# Side-chain swaps in an antibody against Norrin

An arginine on a strand of mouse Norrin, a Wnt-pathway ligand, lay within reach of both variable domains of a designed antibody, VH and VL. All structures and outcomes described here were computed and remain unverified by experiment.

Norrin: KTDSSFLMDSQRCMRHHYVDSISHPLYKCSSKMVLLARCEGHCSQASRSEPLVSFSTVLKQPFRSSCHCCRPQTSKLKALRLRCSGGMRLTATYRYILSCHCEECSS

Starting antibody: VH: EVQLVQSGAEVKKPGSSVKVSCKASGYTFTKYKIHWVRQAPGQGLEWIGEIIPIVGVAKYNQKFKDRATLTVDKSTSTAYMELSSLRSEDTAVYYCAREDLDDDDGIFDVWGQGTLVTVSS VL: DIQMTQSPSSVSASVGDRVTITCKASQSVYKFLAWYQQKPGKSPKLLIYKEKGLQSGVPSRFSDSGSGTDFTLTISSLQPEDFATYFCQQLFDKPITFGGGTKVEIK

Predicted structure:
């Protein structure tokens, strides 16, 4: 490989902020711009499948596979409240991502 | 000690643009929305728009959508409001104000001191 | 857009007087309304957010009433420091809109 800094350019698994406009589909409520976070980016141990060499009479696992996914590591529970007709507040909850990491993909 | 300090008064000709700054101090800049509101002489307040500093996403009053631009510089904790194609009726004091992102009550707990923009020929 | 109409535009009163200021919304804003005080040459200061009540440091002579479309701010016993302009703000929907203001002058 030529330059490792070239390969690390903004592509690594990390947290990124974004905004979504949240409204309620059924009730008359004002919409709300909500600051959210997502995990995006590449993990250094990309998906790989390699042949397994076995001296067993049965080769049950012909390939060894691994992959890593950019996923939330830590998060906290947050709530948002919308202002709705009748003077009521409707509450929704969500996980606000605090950090991201690479971990093995479950499937 | 929480402050929003705005740039000084400006005199502009019709058709030109103005850019007002609003420097925040004494708090975590990215935890609050910044709103811009103006007040024409002897009149009430008019909401121009809001911006979420950490992502730079703005929402505007439809009245100003084509002429106003809200931006931030996170490294200096400064918000900016630019208004283009100025007319005499844009003469007003322009305020920045903050709103807690988590509370999002629509109320403004800290205001800048205001910036008088005068548009005259 | 929800229009806020405020009356009177000005009032002259003596220290100790009871002053009332009204604010009408073009459509129901339910209880989502706030009142601000603005002294000459200064930025506005929040007095009352109807959903939460009086703000810290605001004298108890300030009170509000109403819901829906009709709202009233009352100063029960006017003091010299209450010389200011007062604005209502609806908080139900965007764009945020304000009343035209009421200037309270001390005789």
């Amino acid at each position: 490989k030529t330059d490792s800094s070239f390969l690390m350019d903004s592509q690594r698994c990390m947290r990124h902020h974004y905004v979504d406009s949240i409204s309620h589909p059924l009730y008359k409520c004002s919409s709300k711009m909500v600051l959210l976070a997502r995990c995006e980016g590449h993990c250094s141990q990309a998906s790989r499948s390699e042949p397994l060499v076995s001296f067993s009479t049965v080769l049950k696992q012909p390939f060894r596979s691994s992959c890593h996914c950019c996923r939330p590591q830590t998060s906290k529970l947050k709530a948002l409240r919308l202002r709705c007709s009748g003077g009521m507040r409707l509450t929704a909850t969500y996980r606000y991502i605090l950090s991201c990491h690479c971990e093995e993909c479950s499937s | 000690e929480v402050q929003l300090v705005q740039s000084g008064a400006e005199v502009k000709k019709p058709g030109s643009s103005v850019k007002v700054s609003c420097k925040a101090s004494g708090y975590t800049f990215t935890k609050y929305k910044i709103h811009w509101v103006r007040q024409a002489p002897g009149q009430g307040l008019e909401w121009i728009g809001e911006i979420i500093p950490i992502v730079g996403v703005a929402k505007y009053n439809q009245k100003f959508k084509d002429r106003a631009t809200l931006t931030v510089d996170k490294s200096t904790s400064t918000a900016y409001m630019e208004l283009s194609s100025l007319r005499s009726e844009d003469t007003a004091v322009y305020y920045c104000a903050r709103e807690d992102l988590d509370d999002d009550d629509g109320i403004f707990d800290v205001w800048g001191q205001g910036t008088l923009v005068t548009v005259s020929s | 857009d929800i229009q806020m109409t405020q009356s009177p535009s000005s009032v002259s009163a003596s220290v100790g007087d009871r002053v009332t200021i009204t604010c009408k919304a073009s459509q129901s804003v339910y209880k989502f309304l706030a009142w601000y005080q603005q002294k000459p040459g200064k930025s506005p200061k929040l007095l009352i957010y109807k959903e939460k009540g009086l703000q810290s440091g605001v004298p108890s002579r300030f009170s509000d009433s109403g819901s829906g479309t009709d709202f009233t701010l009352t100063i029960s016993s006017l003091q010299p420091e209450d010389f200011a302009t007062y604005f209502c703000q609806q908080l139900f929907d965007k764009p945020i809109t304000f009343g035209g203001g009421t200037k309270v002058e001390i005789k």

Numbering is sequential along each chain, making that arginine Norrin Arg83. Each trial was built on and compared with the reference, the best design up to that point.

1. VH isoleucine 54, resting on Norrin His17 and Leu35, went to tyrosine, and VL tyrosine 49, hydrogen-bonded to Norrin Arg89, to aspartate. The swaps strengthened predicted binding and entered the reference. VH Tyr54 kept the same partners, while VL Asp49 had none and VH Asp105 lost its salt bridge to Norrin Arg89. The contacts did not explain the gain.

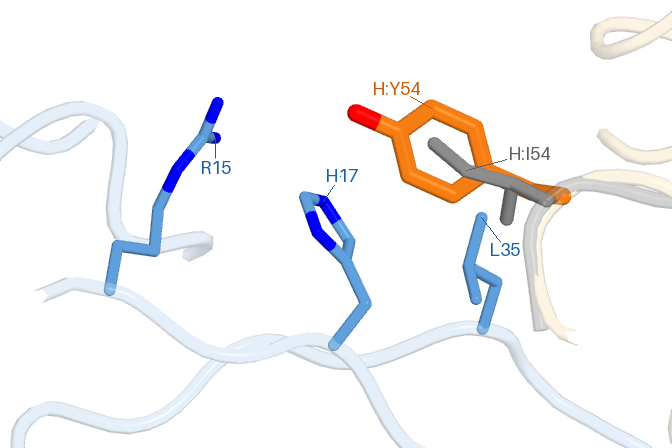
VH isoleucine 54 (old, gray) to tyrosine (new, orange), with Norrin Arg15, His17 and Leu35 (blue). In every panel, a dashed line is a polar contact in that particular model; the text counts only contacts that most of the models share.

2. VL lysine 31, grazing Norrin Gly87, went to leucine; VL phenylalanine 32, against Norrin Arg83 and Gly87, to tryptophan; and VL leucine 54, without a steady partner, to proline. As modeled, the set appeared to enhance binding slightly and was carried forward. VL Leu31 settled onto Norrin Gly87, and VL Trp32 added Norrin Met88, Arg89 and a hydrogen bond to the Cys84 backbone. Tryptophan's broader ring and NH donor plausibly helped, though no swap was isolated.

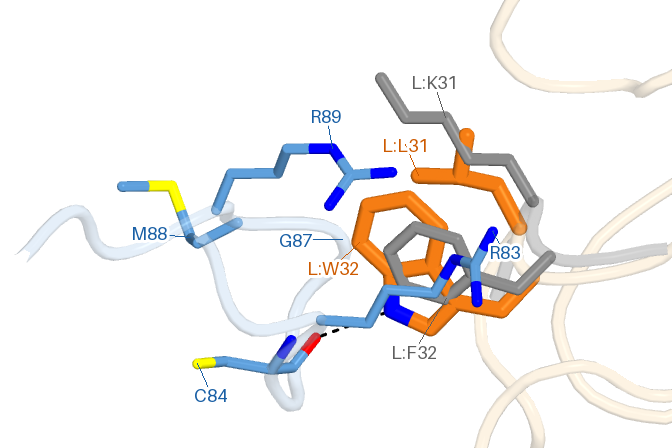
VL phenylalanine 32 to tryptophan and lysine 31 to leucine, with Norrin Arg83, Cys84 and Gly87 through Arg89.

3. VH lysine 59, against Norrin Met33, went to alanine, and VH aspartate 104, brushing Norrin Lys32, Arg81, Arg83 and Arg89, to tyrosine. This variant was a weaker predicted binder than the reference. VH Ala59 still met Norrin Met33, and VH Tyr104 engaged Norrin Lys32 through Leu35. The new packing may not have repaid losing a negative charge amid basic residues.

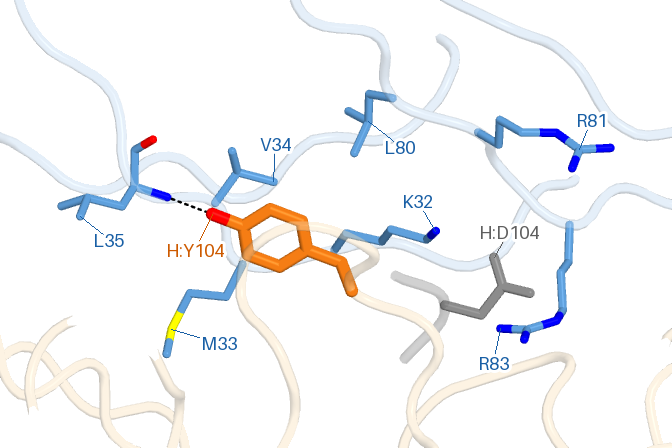
VH aspartate 104 to tyrosine, with Norrin Lys32 through Leu35, Arg81 and Arg83.

4. VL tyrosine 30, lying on Norrin Ser85 and Gly86, went to asparagine, and VL tryptophan 32, reaching from Norrin Arg83 to Arg89, to glutamine. By the model's account, the pair likely diminished binding greatly. The antibody could not be placed reliably, so its new contacts were unknown. Smaller polar groups probably could not replace the rings covering this glycine-rich turn.

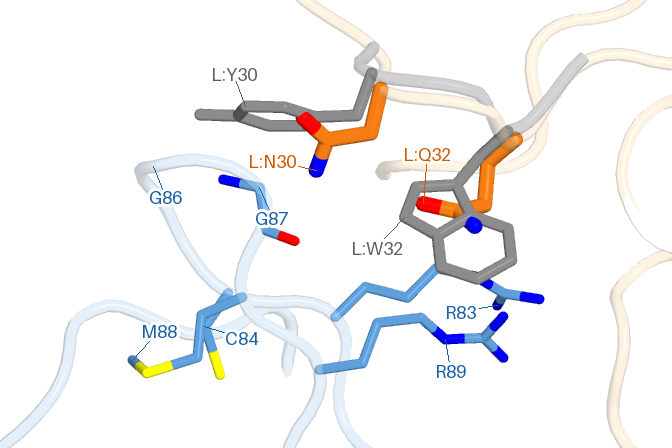
VL tryptophan 32 to glutamine and tyrosine 30 to asparagine near Norrin Arg83 and Gly86 through Arg89, with the old binder overlaid on the new pose.

5. VH tyrosine 54, on Norrin His17 and Leu35, went to leucine. Two residues without steady partners also changed, VH glycine 106 to aspartate and VL aspartate 49 to tyrosine. The swaps left predicted binding about unchanged, and the reference stood. VH Leu54 held the same patch, VH Asp106 formed a salt bridge with Norrin Arg83, and VL Tyr49 regained its bond to Norrin Arg89. The added polar contacts brought no net benefit.

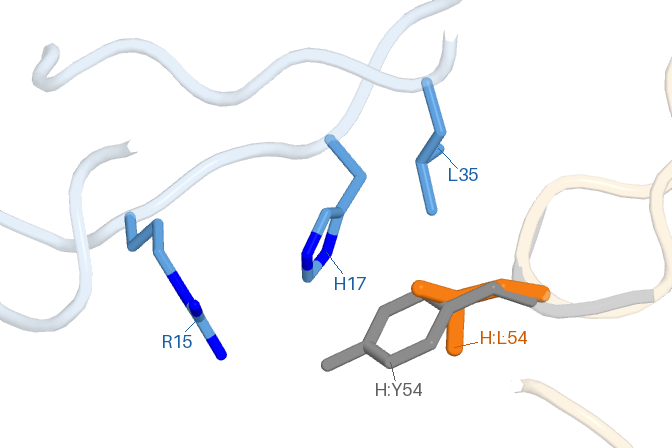
VH tyrosine 54 to leucine, with Norrin Arg15, His17 and Leu35.

6. VL tyrosine 30, on Norrin Ser85 and Gly86, went to threonine, and VL glutamate 51, salt-bridged to Norrin Arg89, to glutamine. The modeled pair appeared to impair binding severely. VL Thr30 kept those neighbors, but neutral VL Gln51 lost the bridge, and VL Trp32 slipped off Norrin Met88. Either the missing charge or the missing ring could have been responsible.

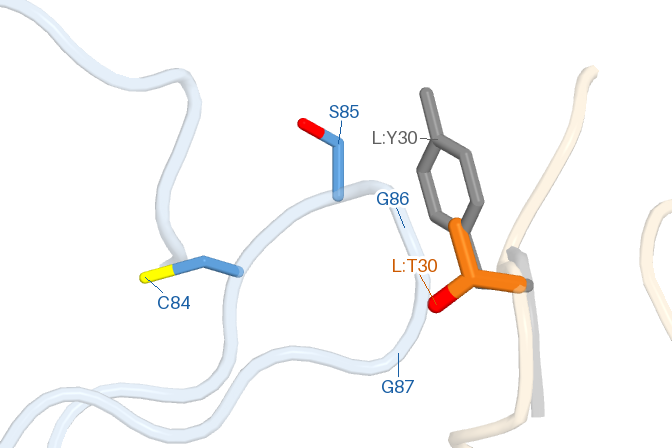
VL tyrosine 30 to threonine, with Norrin Cys84 through Gly87.

7. VH glutamate 50, on Norrin Met33, went to leucine; VH valine 57, on Norrin Val19, to tryptophan; and VH aspartate 104, skirting Norrin's basic residues, to tyrosine. In the prediction, this variant may well have bound as tightly as the reference, which stayed. VH Leu50 lost contact, VH Trp57 covered Norrin Val19 and Met33, and VH Tyr104 now met Norrin Arg81 and Arg89. Gains and losses perhaps canceled.

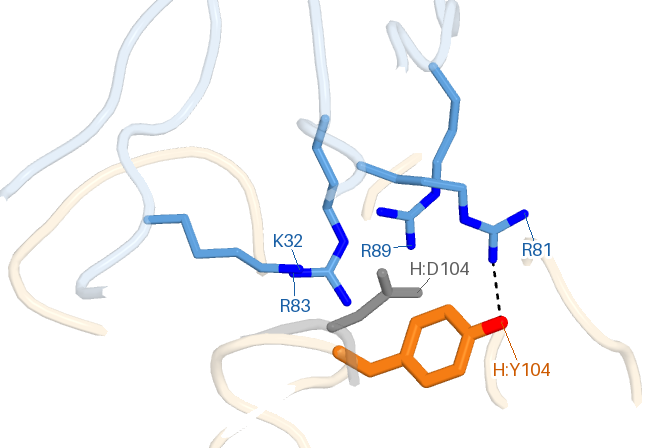
VH aspartate 104 to tyrosine, with Norrin Lys32, Arg81, Arg83 and Arg89.

8. VH tyrosine 54, on Norrin His17 and Leu35, went to valine, and VL phenylalanine 92, against Norrin Lys28, Cys84 and Ser85, to tyrosine. The swaps left computed binding essentially unchanged and were not kept. VH Val54 reached the same partners, suggesting that a ring was unnecessary there. VL Tyr92 traded some packing for hydrogen bonds with Norrin Lys28 and Ser30.

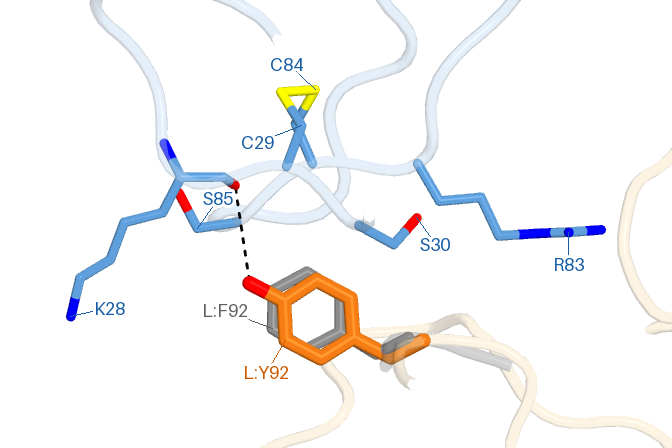
VL phenylalanine 92 to tyrosine, with Norrin Lys28, Ser30, Cys84 and Ser85.

9. VL leucine 91, which met Norrin Arg83 through packing and a backbone hydrogen bond, went to glutamine, and VL phenylalanine 92, on Norrin Lys28, Cys84 and Ser85, to glutamate. Modeled together, they appeared to impair binding sharply. That backbone bond survived, but both positions lost their packing, and VL Leu31 and Trp32 shed contacts too. Making both residues polar may have unsettled the wider VL surface.

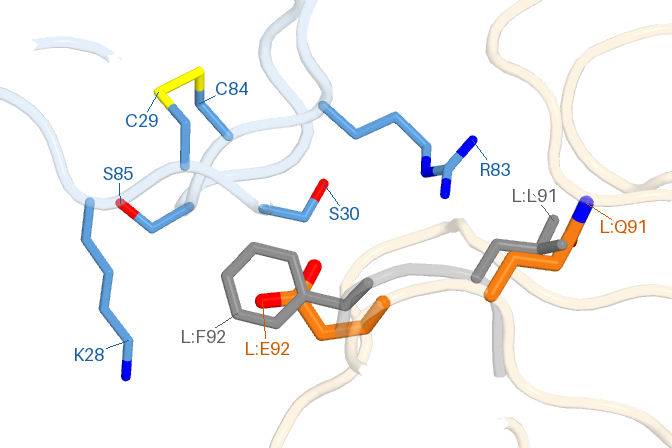
VL phenylalanine 92 to glutamate and leucine 91 to glutamine, with Norrin Lys28, Ser30 and Arg83 through Ser85.

10. VH tyrosine 54, on Norrin His17 and Leu35, went to asparagine, and VH aspartate 105, whose backbone bonded to Norrin Arg83, to isoleucine. The variant was a slightly weaker predicted binder than the reference. VH Ile105 preserved the bond, as main-chain atoms survive a swap, while VH Asn54 lost Norrin His17. Reduced packing or the lost charge could explain the dip.

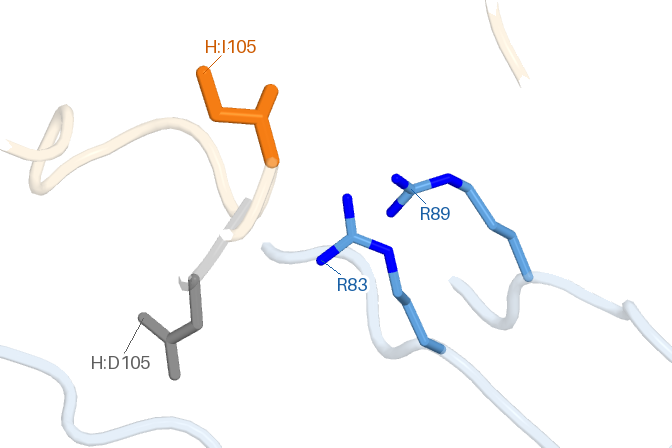
VH aspartate 105 to isoleucine near Norrin Arg83 and Arg89, with the old binder overlaid on the new pose.

11. VH isoleucine 107, lacking steady contact, went to glutamine; VL glutamate 51, paired with Norrin Arg89, to glutamine; and VL leucine 91, on Norrin Arg83, to glutamate. According to the model, this likely diminished binding. VL Glu91 gained a salt bridge to Norrin Arg83, which VH Gln107 only brushed, but VL Gln51 again gave up its bridge. One ion pair apparently could not stand in for another.

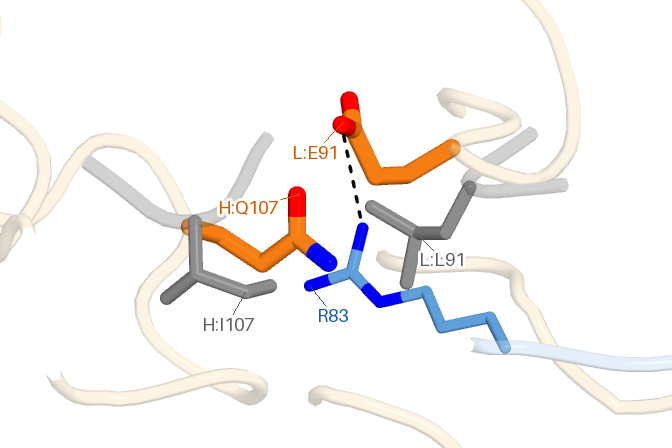
VL leucine 91 to glutamate and VH isoleucine 107 to glutamine, with Norrin Arg83.

12. VH lysine 59, on Norrin Met33, went to glutamate, and VL tyrosine 30, on Norrin Ser85 and Gly86, to serine. As computed, this variant may well have bound less tightly than the reference. VH Glu59 kept its partner. VL Ser30 bonded to the Norrin Gly87 backbone but left Gly86, and VL Trp32 lost Norrin Met88. This again hinted that the tyrosine ring mattered, although it was never swapped alone.

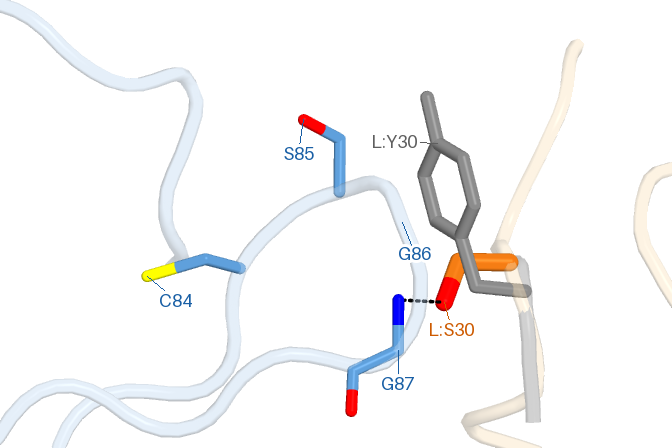
VL tyrosine 30 to serine, with Norrin Cys84 through Gly87.

13. VH isoleucine 52, against Norrin Val19, Met33 and Leu35, went to valine, and VH glycine 106, without a partner, to aspartate. The swaps slightly strengthened predicted binding and joined the reference. VH Val52 kept Norrin Val19 and Met33, while VH Asp106 only grazed Norrin Arg83. Extra negative charge near that arginine may have helped, but the contacts offered no clear explanation.

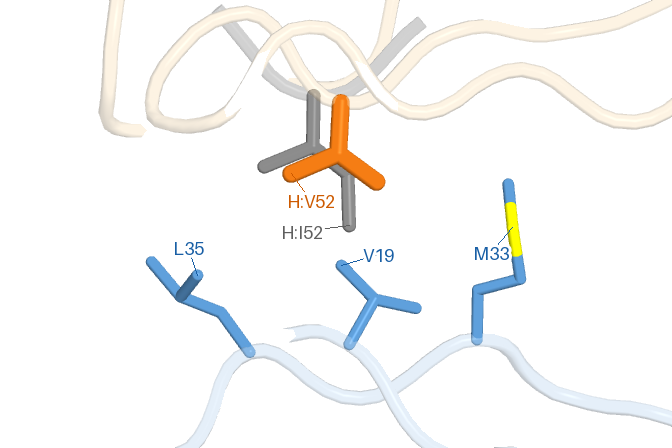
VH isoleucine 52 to valine, with Norrin Val19, Met33 and Leu35.

14. VH lysine 33, which touched Norrin Met33 and bonded to its backbone, went to leucine; VL tryptophan 32, spread between Norrin Arg83 and Arg89, to phenylalanine; and the unengaged VL aspartate 49 to tyrosine. The modeled combination appeared to impair binding. VH Leu33 and VL Phe32 lost packing and could not donate side-chain hydrogen bonds to Norrin's backbone. That probably outweighed the restored bond from VL Tyr49 to Norrin Arg89.

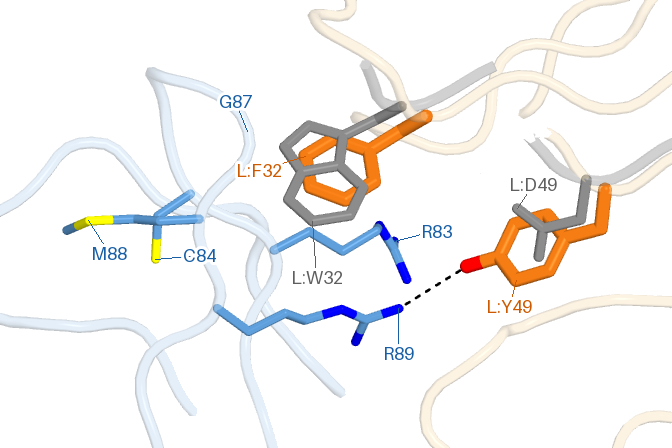
VL tryptophan 32 to phenylalanine and aspartate 49 to tyrosine, with Norrin Arg83, Cys84 and Gly87 through Arg89.

15. VH valine 52, on Norrin Val19 and Met33, went to isoleucine, and VH aspartate 100, without lasting contact, to tyrosine. This variant was predicted to be a slightly weaker binder than the reference. VH Ile52 recovered Norrin Leu35, and VH Tyr100 found no partner. Salt bridges from VH Asp102 and Asp105 to Norrin Lys78 and Arg89 vanished while another formed, so a rearranged loop may have been the cost.

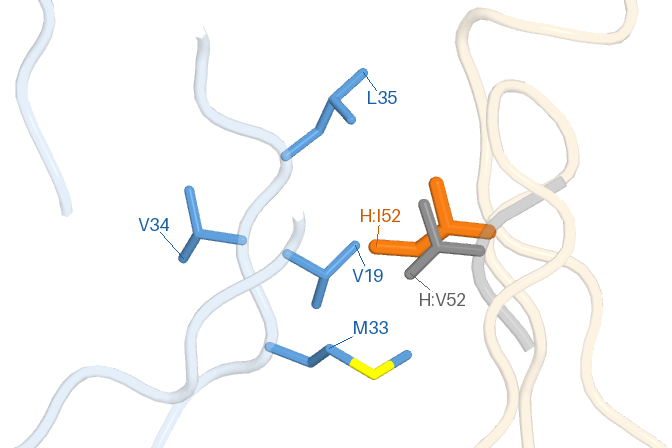
VH valine 52 to isoleucine, with Norrin Val19 and Met33 through Leu35.

16. VH tyrosine 54, on Norrin His17 and Leu35, went to leucine; VL phenylalanine 92, on Norrin Lys28, Cys84 and Ser85, to asparagine; and the unengaged VL aspartate 93 to isoleucine. From what the model said, these swaps likely had little effect on binding, and they were not kept. VH Leu54 held its patch, VL Asn92 merely skimmed Norrin Ser30, and VL Ile93 stayed free. Losing the phenylalanine ring therefore seemed insufficient to explain trial 9.

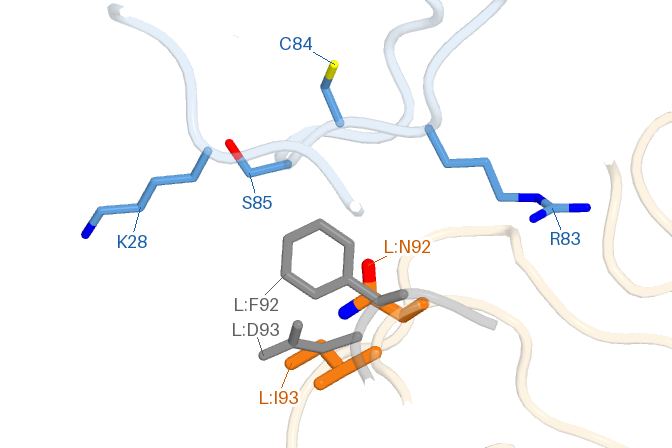
VL phenylalanine 92 to asparagine and aspartate 93 to isoleucine, with Norrin Lys28 and Arg83 through Ser85.

The best design came from trial 13 and carried VH Val52, Tyr54 and Asp106 with VL Leu31, Trp32, Asp49 and Pro54. Its predicted binding was far better than the starting antibody's, with moderate confidence in the modeled interface.

Final antibody: VH: EVQLVQSGAEVKKPGSSVKVSCKASGYTFTKYKIHWVRQAPGQGLEWIGEIVPYVGVAKYNQKFKDRATLTVDKSTSTAYMELSSLRSEDTAVYYCAREDLDDDDDIFDVWGQGTLVTVSS VL: DIQMTQSPSSVSASVGDRVTITCKASQSVYLWLAWYQQKPGKSPKLLIDKEKGPQSGVPSRFSDSGSGTDFTLTISSLQPEDFATYFCQQLFDKPITFGGGTKVEIK

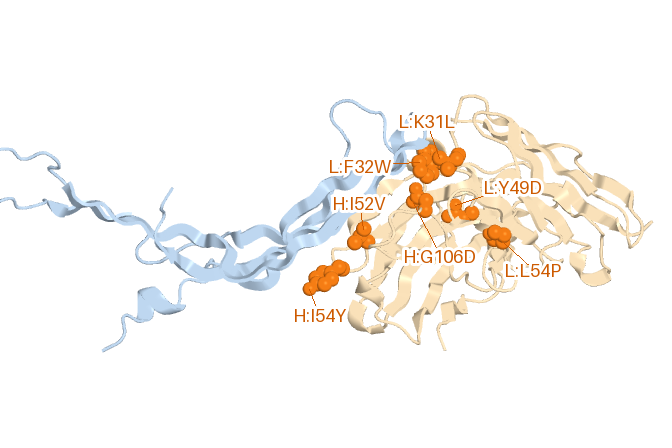
The final complex, with Norrin pale blue, the antibody pale orange and side chains that differ from the start as orange spheres.

The predictions favored broad aromatic rings over Norrin's Arg83 to Arg89 turn, supplied by VL Tyr30 and Trp32, with nonpolar VL Leu91 against Norrin Arg83. They also favored acidic side chains facing Norrin's basic ones, notably VL Glu51 opposite Norrin Arg89 and the VH aspartates from 102 to 106. On the patch formed by Norrin His17, Val19, Met33 and Leu35, they favored nonpolar packing from VH 52 and 54, with latitude in size at 54, beside a hydrogen-bond donor at VH 33. Although swaps always came in groups, the weaker predictions argued against small polar residues at VL 30 and 32, neutralizing VL 51, or making VL 91 and 92 polar together.